# Fitting a minibinder to an Acinetobacter LprI-like protein

The target is an Acinetobacter protein containing a lysozyme inhibitor LprI-like N-terminal domain. The site is a mostly helical surface where nonpolar side chains lie among polar and charged ones.

Target: MKKLLLLLCCTFSLGAYADVDCELKSKTPSDVATCFQKQSLNEVTQKYNQLLSKTKKEMPSDKFAATSLVNSQKSWLKYRDSYCETYSTYHQEINNHANCIVDLNNKRALQLQNDIDSF

Starting binder, 93 residues: MDEEELKKKLREWVNERLEPRGIRVVRVDIEPDGDDIIVWFFLKDEKGRKFFFAVEGKDEEEVKEKAREVVKKIVEKADEGNPFFFISFKNSR

The two are predicted to dock like this:
Amino acid sequence: MKKLLLLLCCTFSLGAYADVDCELKSKTPSDVATCFQKQSLNEVTQKYNQLLSKTKKEMPSDKFAATSLVNSQKSWLKYRDSYCETYSTYHQEINNHANCIVDLNNKRALQLQNDIDSF
Amino acid sequence: MDEEELKKKLREWVNERLEPRGIRVVRVDIEPDGDDIIVWFFLKDEKGRKFFFAVEGKDEEEVKEKAREVVKKIVEKADEGNPFFFISFKNSR
Repeated sequence: MKKLLLLLCCTFSLGAYADVDCELKSKTPSDVATCFQKQSLNEVTQKYNQLLSKTKKEMPSDKFAATSLVNSQKSWLKYRDSYCETYSTYHQEINNHANCIVDLNNKRALQLQNDIDSF
Repeated sequence: MDEEELKKKLREWVNERLEPRGIRVVRVDIEPDGDDIIVWFFLKDEKGRKFFFAVEGKDEEEVKEKAREVVKKIVEKADEGNPFFFISFKNSR
């Protein structure tokens, strides 16, 4: 009984501490913003890999399904970068580029999660 | 008032308006910018999604007025069911 509680504590600690690290570890606000960009992209990459793995497992004979997802992710990344460069040319507020990147990453991760859930 | 007290007041002020919409401040930073200050608000929603905005002003009062405009837009989009925002600071001038 007590040994099972130790396993639950370890699992809980991993989830909670990962969310707090950016805002506690970073020394400057620019570093926090960079960390948020990295975390949000990691979330996108995790969901993308999960969806790709599920596609390959559930549709092993349909090479178009997996290949089209790979290509769509490459195209999305190029779109994100191009759009946020354009956004920053006519929105010259503080860190508008970083805001754009985080916002599009968050939207993409949600889109990918919805695709995972609806599979 | 010192910087840490100002950060606490600004955090509480933003949280009062955003926590009913499932958004909270996780960090505030204040940086000098010439004669102005830049205040950064780092945010997190109930799904763990992180985002932020920054405003520039001469003093606390101007910073709050500009932050009020940004917070108003966040509230409007949250109330409309639009959980993702490109935060424009044009209206915070």

All structures and binding effects here are computed, not measured. Each trial mutates the parent, the best design so far. Residues belong to the binder unless marked as the target's.

## The face of the sheet

Problem: After Phe42 to Val, Lys44 to Phe, Arg49 to Ala and Phe84 to Tyr, does the binder bind more or less avidly?

Solution: Far less avidly, the prediction says. On the second strand, Phe42 covers target Pro29, Val32, Ala33 and Phe36, while Val keeps only Phe36. Phe44 reaches target Glu23 and Phe36, but positions 49 and 84 disengage and the binder shifts.

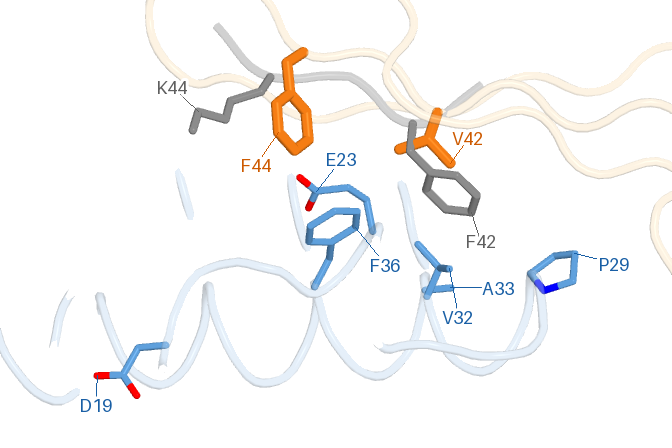
Phe42 to Val and Lys44 to Phe near target Glu23 and Phe36, with old side chains gray, new ones orange and target residues blue. Only one of the repeated predictions is pictured each time, with dashes for its possible hydrogen bonds; only those that persist from model to model count as bonds in the text.

Problem: With Lys50 to Phe, Phe84 to Asn and Lys90 to Asn, would the binder lose grip?

Solution: Yes, its predicted grip loosens. On the third strand, Phe50 still lies against target Phe36 but cannot form lysine's salt bridge to target Glu23 or hydrogen bond to Gln39. In the loop, Asn84 gives up packing against target Asn106 and Leu110.

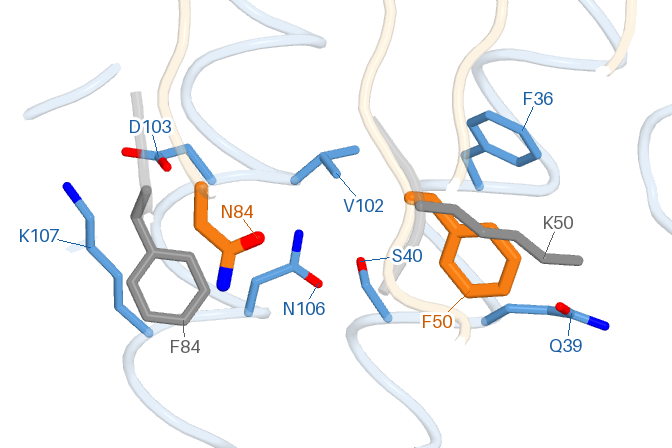
Lys50 to Phe and Phe84 to Asn near target Phe36, Gln39 and Lys107.

Problem: Does a variant with Lys44 to Asn, Lys50 to Met, Ser88 to Phe and Phe89 to His bind better or worse than the parent?

Solution: Worse; predicted binding drops. Methionine mimics lysine's greasy stem but lacks its charged tip, so the same polar links disappear. Phe88 finds target Tyr83, apparently without compensating.

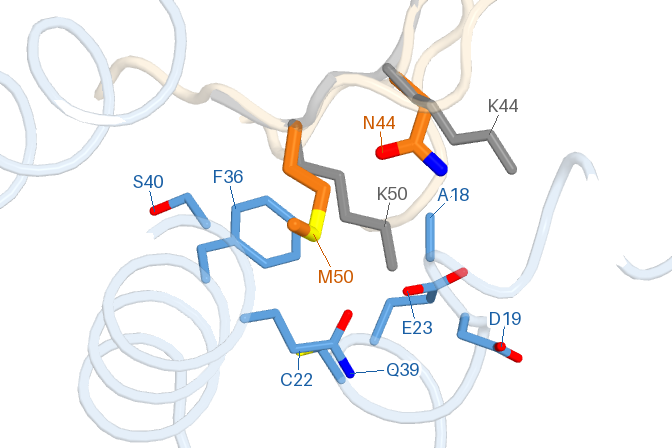
Lys50 to Met and Lys44 to Asn near target Glu23, Phe36 and Gln39.

Problem: With Arg27 to Tyr, Asp29 to Ile, Trp40 to Gln and Phe52 to Ser, would binding suffer?

Solution: Yes, predicted binding suffers badly. No reliable docked arrangement emerges. In the parent, Trp40 covers target Pro29, Ile94 and Asn95, and Phe52 covers target Ala33, Asn95, Ala98 and Asn99. Smaller polar replacements plausibly leave this surface exposed.

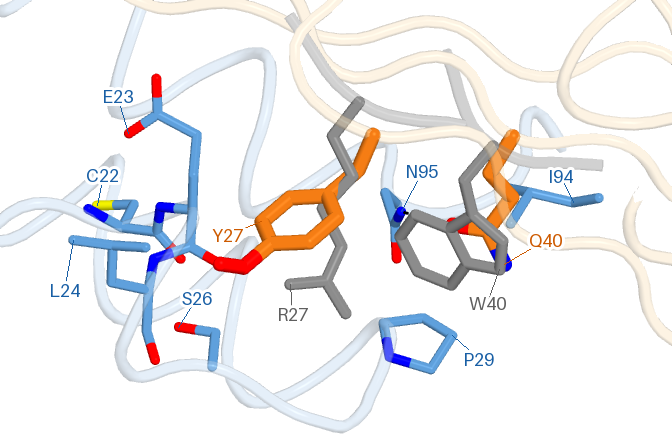
Arg27 to Tyr and Trp40 to Gln near target Glu23, Pro29 and Ile94.

Problem: What happens to binding with Phe42 to Gly, Lys50 to His and Phe89 to Lys?

Solution: It is predicted to fall steeply. The binder's placement becomes uncertain, so new contacts cannot be read. Glycine removes the ring beside target Phe36, and histidine probably cannot replace lysine's reach and charge.

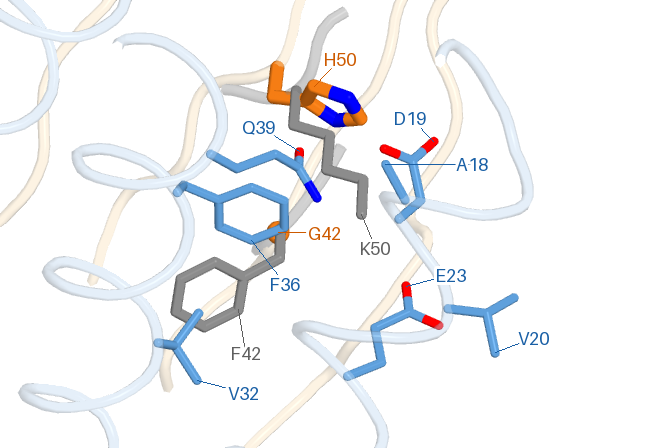
Lys50 to His and Phe42 to Gly near target Glu23, Val32 and Phe36.

## The first strand and its neighbors

Problem: If I introduce Arg27 to Tyr, Glu56 to Asn and Phe86 to His, does binding go down?

Solution: Yes, it drops in the prediction. First-strand Arg27 hydrogen bonds to the backbone of target Glu23, Ser26 and Lys27. Tyrosine keeps the packing against target Glu23 and Val32 but loses those bonds. His86 gains a hydrogen bond to target Asp103, which does not rescue the set.

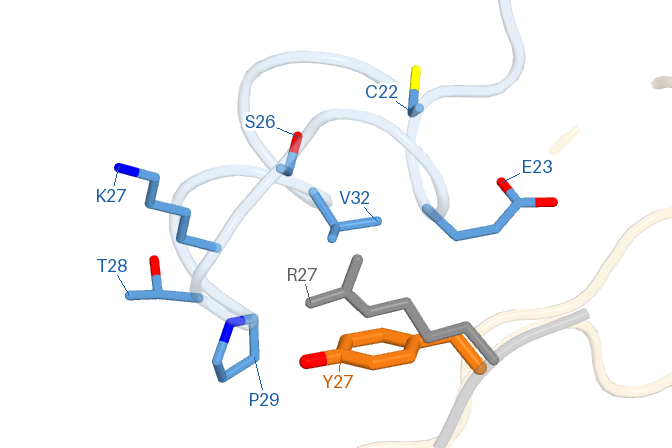
Arg27 to Tyr beside target Glu23, Ser26 and Lys27.

Problem: After Arg27 to Ala, Phe52 to Leu, Val55 to His and Phe89 to His, is binding more or less avid?

Solution: Less avid, as modelled. Alanine cannot supply arginine's hydrogen bonds, and Leu52 trades target Ala33 and Asn95 for Val102. Lys44 takes over the salt bridge to target Glu23 from Lys50, seemingly without making up the losses.

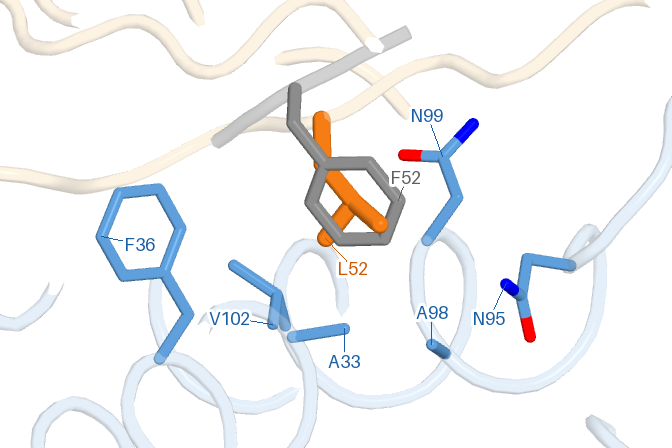
Phe52 to Leu among target Ala33, Asn95, Asn99 and Val102.

Problem: Would Asp35 to Glu, Trp40 to Phe and Phe84 to Asn loosen the binder's grip?

Solution: Yes, a looser grip is expected. The smaller ring at second-strand position 40 keeps target Pro29 and Ile94 but misses Asn95. Asn84 makes no lasting contact, and Phe85 loses its backbone hydrogen bond to target Asp103. Position 35 stays uninvolved.

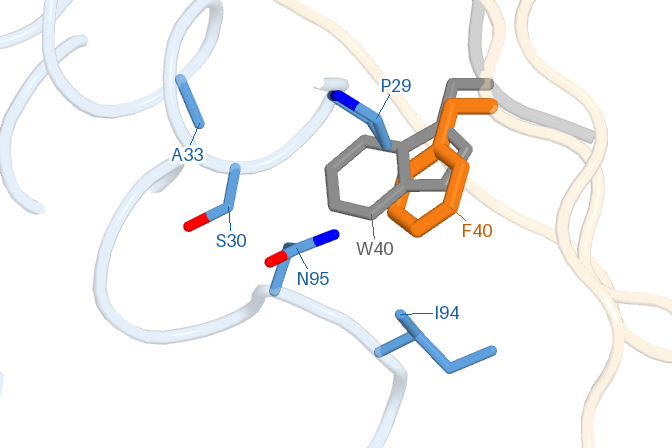
Trp40 to Phe beside target Pro29, Ile94 and Asn95.

Problem: Is a variant with Arg27 to Ile, Phe51 to Met, Ser88 to Tyr and Lys90 to Tyr better or worse than the parent?

Solution: Much worse; predicted binding drops sharply. Ile27 preserves packing without the hydrogen bonds, and Lys50 loses its polar links to target Glu23 and Gln39. Met51 meets target Asp103, while the tyrosines only graze the surface.

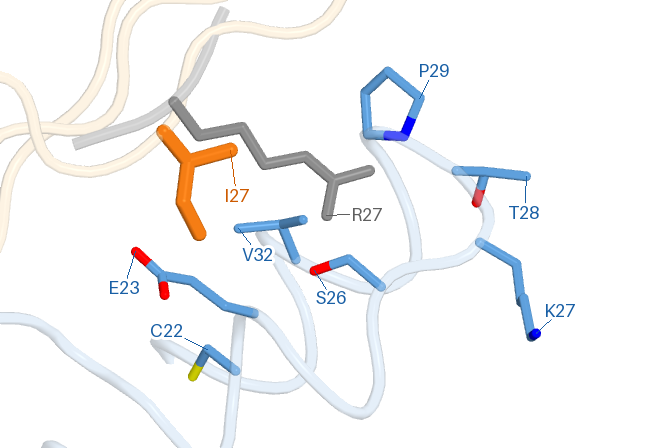
Arg27 to Ile beside target Glu23, Ser26 and Val32.

## The second strand

Problem: Would binding suffer with Ile38 to Met, Phe42 to Trp, Phe51 to Val and Phe84 to His?

Solution: Yes, heavily, by prediction. Met38 and Trp42 keep their predecessors' partners, and Val51 remains marginal. His84 retains only target Leu110, and Phe85 loses its bond to target Asp103. These contacts do not fully explain so large a fall.

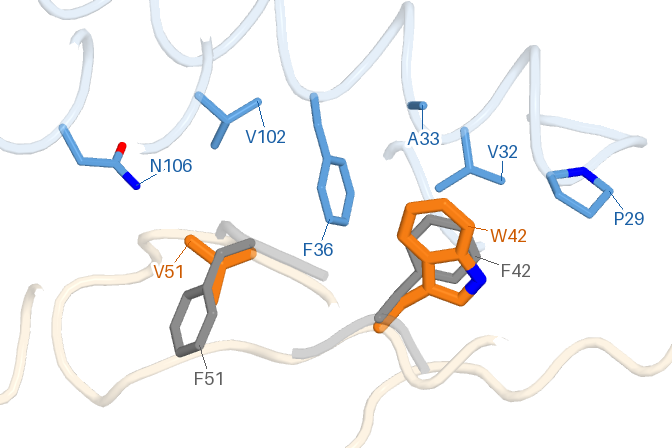
Phe42 to Trp and Phe51 to Val near target Val32, Phe36 and Val102.

Problem: What happens to binding with Glu31 to Leu, Ile38 to Phe and Phe42 to Leu?

Solution: It likely goes far down. Positions 31 and 38 keep their partners, but Leu42 leaves target Pro29, Val32 and Ala33. The binder shifts and Lys50 loses its hydrogen bonds, suggesting that nonpolar character alone is insufficient at 42.

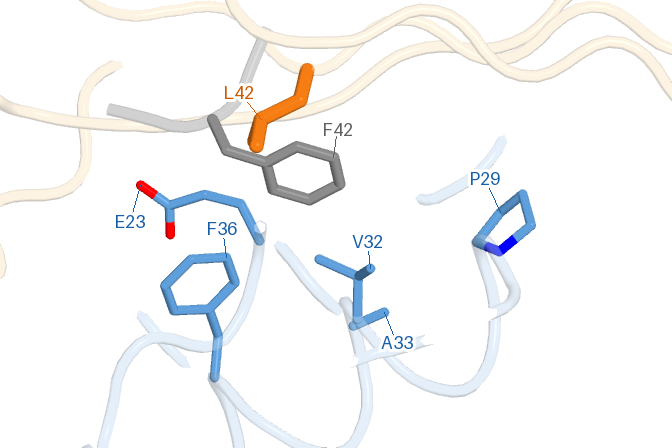
Phe42 to Leu near target Pro29, Val32, Ala33 and Phe36.

Problem: If I introduce Phe42 to Val, Phe84 to Glu and Phe85 to Asn, does binding go down?

Solution: Yes, the computed drop is large. Val42 again holds only target Phe36. Both new loop residues disengage, giving up the packing around target Leu110 and the backbone bond to target Asp103.

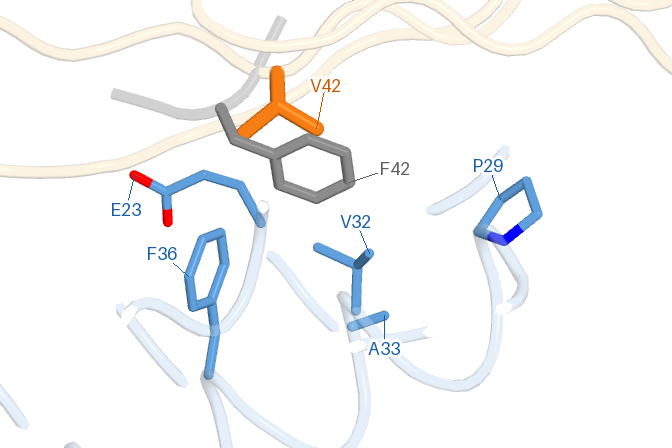
Phe42 to Val near target Pro29, Ala33 and Phe36.

## The third strand and the loop

Problem: After Arg49 to Ile, Phe51 to Asn and Phe85 to Leu, does the binder bind more or less avidly?

Solution: More avidly, the prediction says, and this becomes the parent. Phe51 only brushed the target, whereas Asn51 hydrogen bonds to target Asn99 and Asp103, a plausible match for that polar helix face. Ile49 adds target Leu110, and Leu85 swaps a backbone bond for packing against target Asn106 and Lys107. No single mutation can be credited.

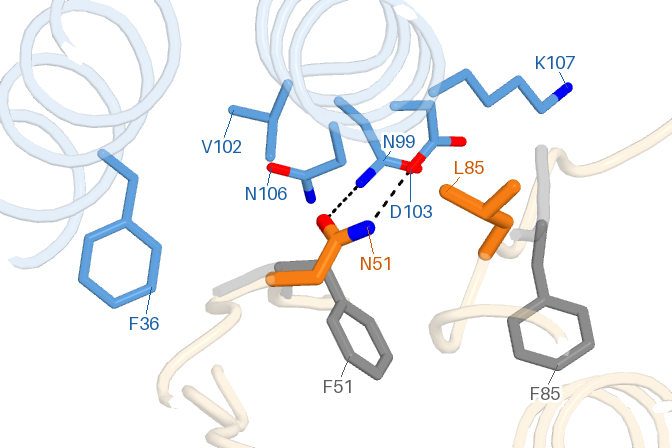
Phe51 to Asn and Phe85 to Leu near target Asn99, Asp103 and Asn106.

Problem: With Trp13 to Phe, Phe84 to Thr, Phe86 to His and Asn91 to Gln, would the binder lose grip?

Solution: No, its predicted grip tightens, and all four mutations carry forward. Phe84 has no stable contact in this parent, but Thr84 nestles against target Asn106, Lys107 and Leu110. His86 moves from packing on target Asn99 to hydrogen bonding with Asp103. Position 13 stays off the interface. His86 also appeared in a losing set, so its value may depend on its neighbors.

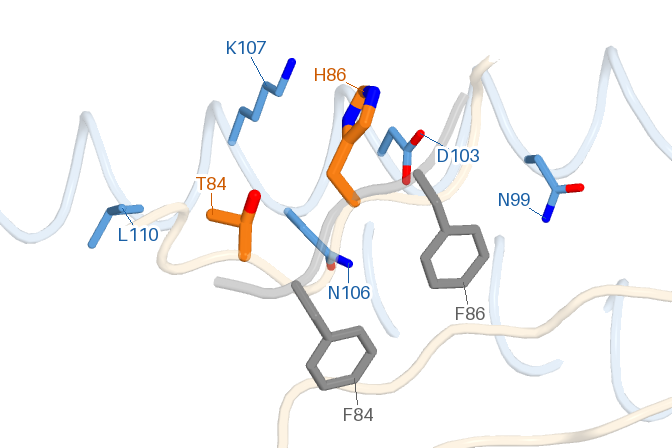
Phe86 to His and Phe84 to Thr near target Asp103, Lys107 and Leu110.

## Across the strands

Problem: Does a variant with Val14 to Ala, Glu31 to Val and Glu56 to Lys bind better or worse than the parent?

Solution: Worse; predicted binding drops. First-strand Val31 only grazes target Pro29, where the longer glutamate packed, and Lys50 loses its salt bridge. Position 14, in a helix, touches no target residue, so any effect there is probably indirect.

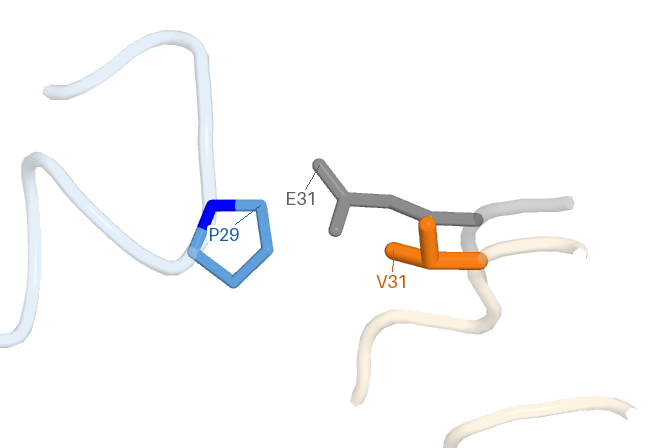
Glu31 to Val beside target Pro29.

Problem: With Arg27 to Glu, Asp29 to Glu, Phe52 to Trp and Ala54 to Phe, would binding suffer?

Solution: Yes, severely, as computed. No trustworthy complex forms. Glu27 would put negative charge beside target Glu23 and its neighboring backbone carbonyls, while the larger rings may crowd target Ile94 and Ala98.

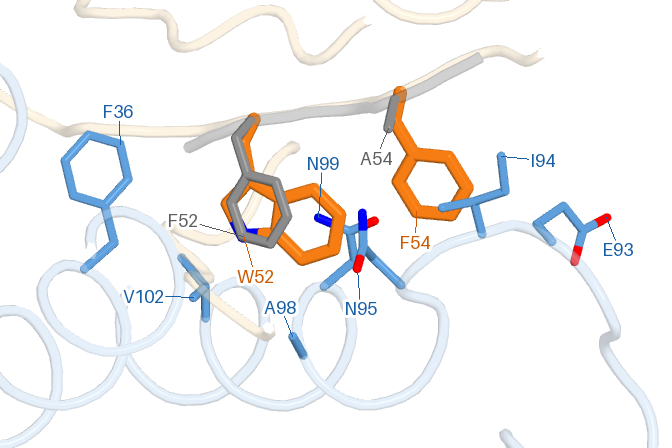
Phe52 to Trp and Ala54 to Phe, overlaid on the parent's pose, near target Ile94, Ala98 and Asn99.

Problem: What happens to binding with Phe42 to Ile, Asn51 to Trp and Ser88 to Phe?

Solution: It is expected to plunge. Ile42 misses target Pro29 and Ala33, and the binder shifts. Asn51 and Ser88 both hydrogen bond to target Asp103 in this parent, and their bulky replacements lose those bonds.

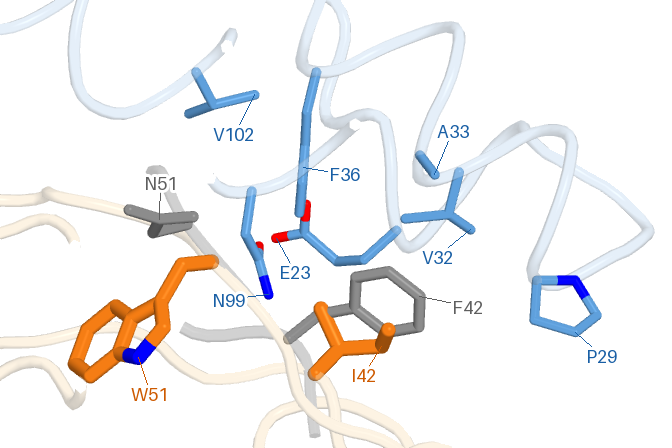
Phe42 to Ile and Asn51 to Trp near target Val32, Phe36 and Asn99.

Problem: If I introduce Val26 to Lys, Ile49 to Asn, Val55 to Trp and Glu56 to Thr, does binding go down?

Solution: Yes, predicted binding drops. Lys26 packs against target Glu23 as valine did, forming no salt bridge. Thr56 gains target Ile94, but Asn51 loses its bond to target Asp103 and Phe52 its backbone bond to target Asn99, which may outweigh that gain.

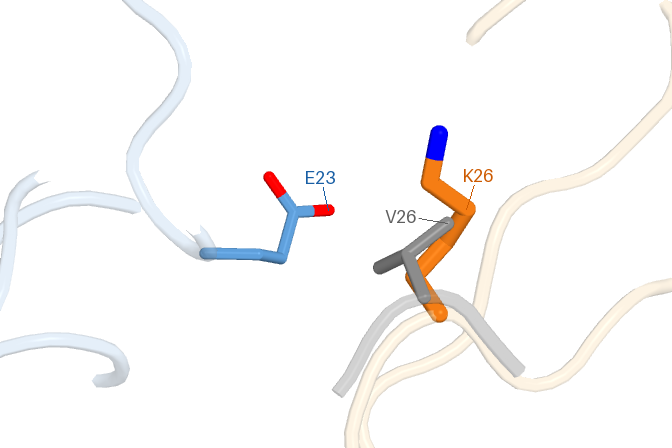
Val26 to Lys beside target Glu23.

## What this target wants

The best design carries Trp13 to Phe, Arg49 to Ile, Phe51 to Asn, Phe84 to Thr, Phe85 to Leu, Phe86 to His and Asn91 to Gln. It is predicted to bind far better than the start, with a confidently modelled interface.

Final binder: MDEEELKKKLREFVNERLEPRGIRVVRVDIEPDGDDIIVWFFLKDEKGIKNFFAVEGKDEEEVKEKAREVVKKIVEKADEGNPTLHISFKQSR

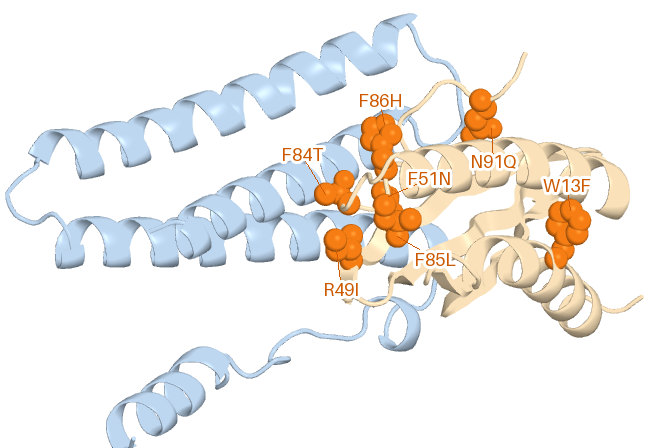
The final complex, target pale blue and binder pale orange, with side chains that differ from the start as orange spheres.

The predictions favor an aromatic center: Phe42 over target Pro29, Val32, Ala33 and Phe36, with Trp40 and Phe52 alongside. Around target Glu23 they favor long, positive side chains, with Arg27 bonding to the backbone and Lys50 forming a salt bridge. Facing target Asp103 they favor modest polar residues, namely Asn51, His86 and Ser88, with Ile49 and Thr84 packing nearby against target Asn106.

They disfavor replacing Phe42 with either smaller or larger residues, removing the positive charge at 27 or 50, changing the rings at 40 or 52, and putting bulky aromatics at 88. Because the mutations always come in groups, each preference is an inference from those combinations.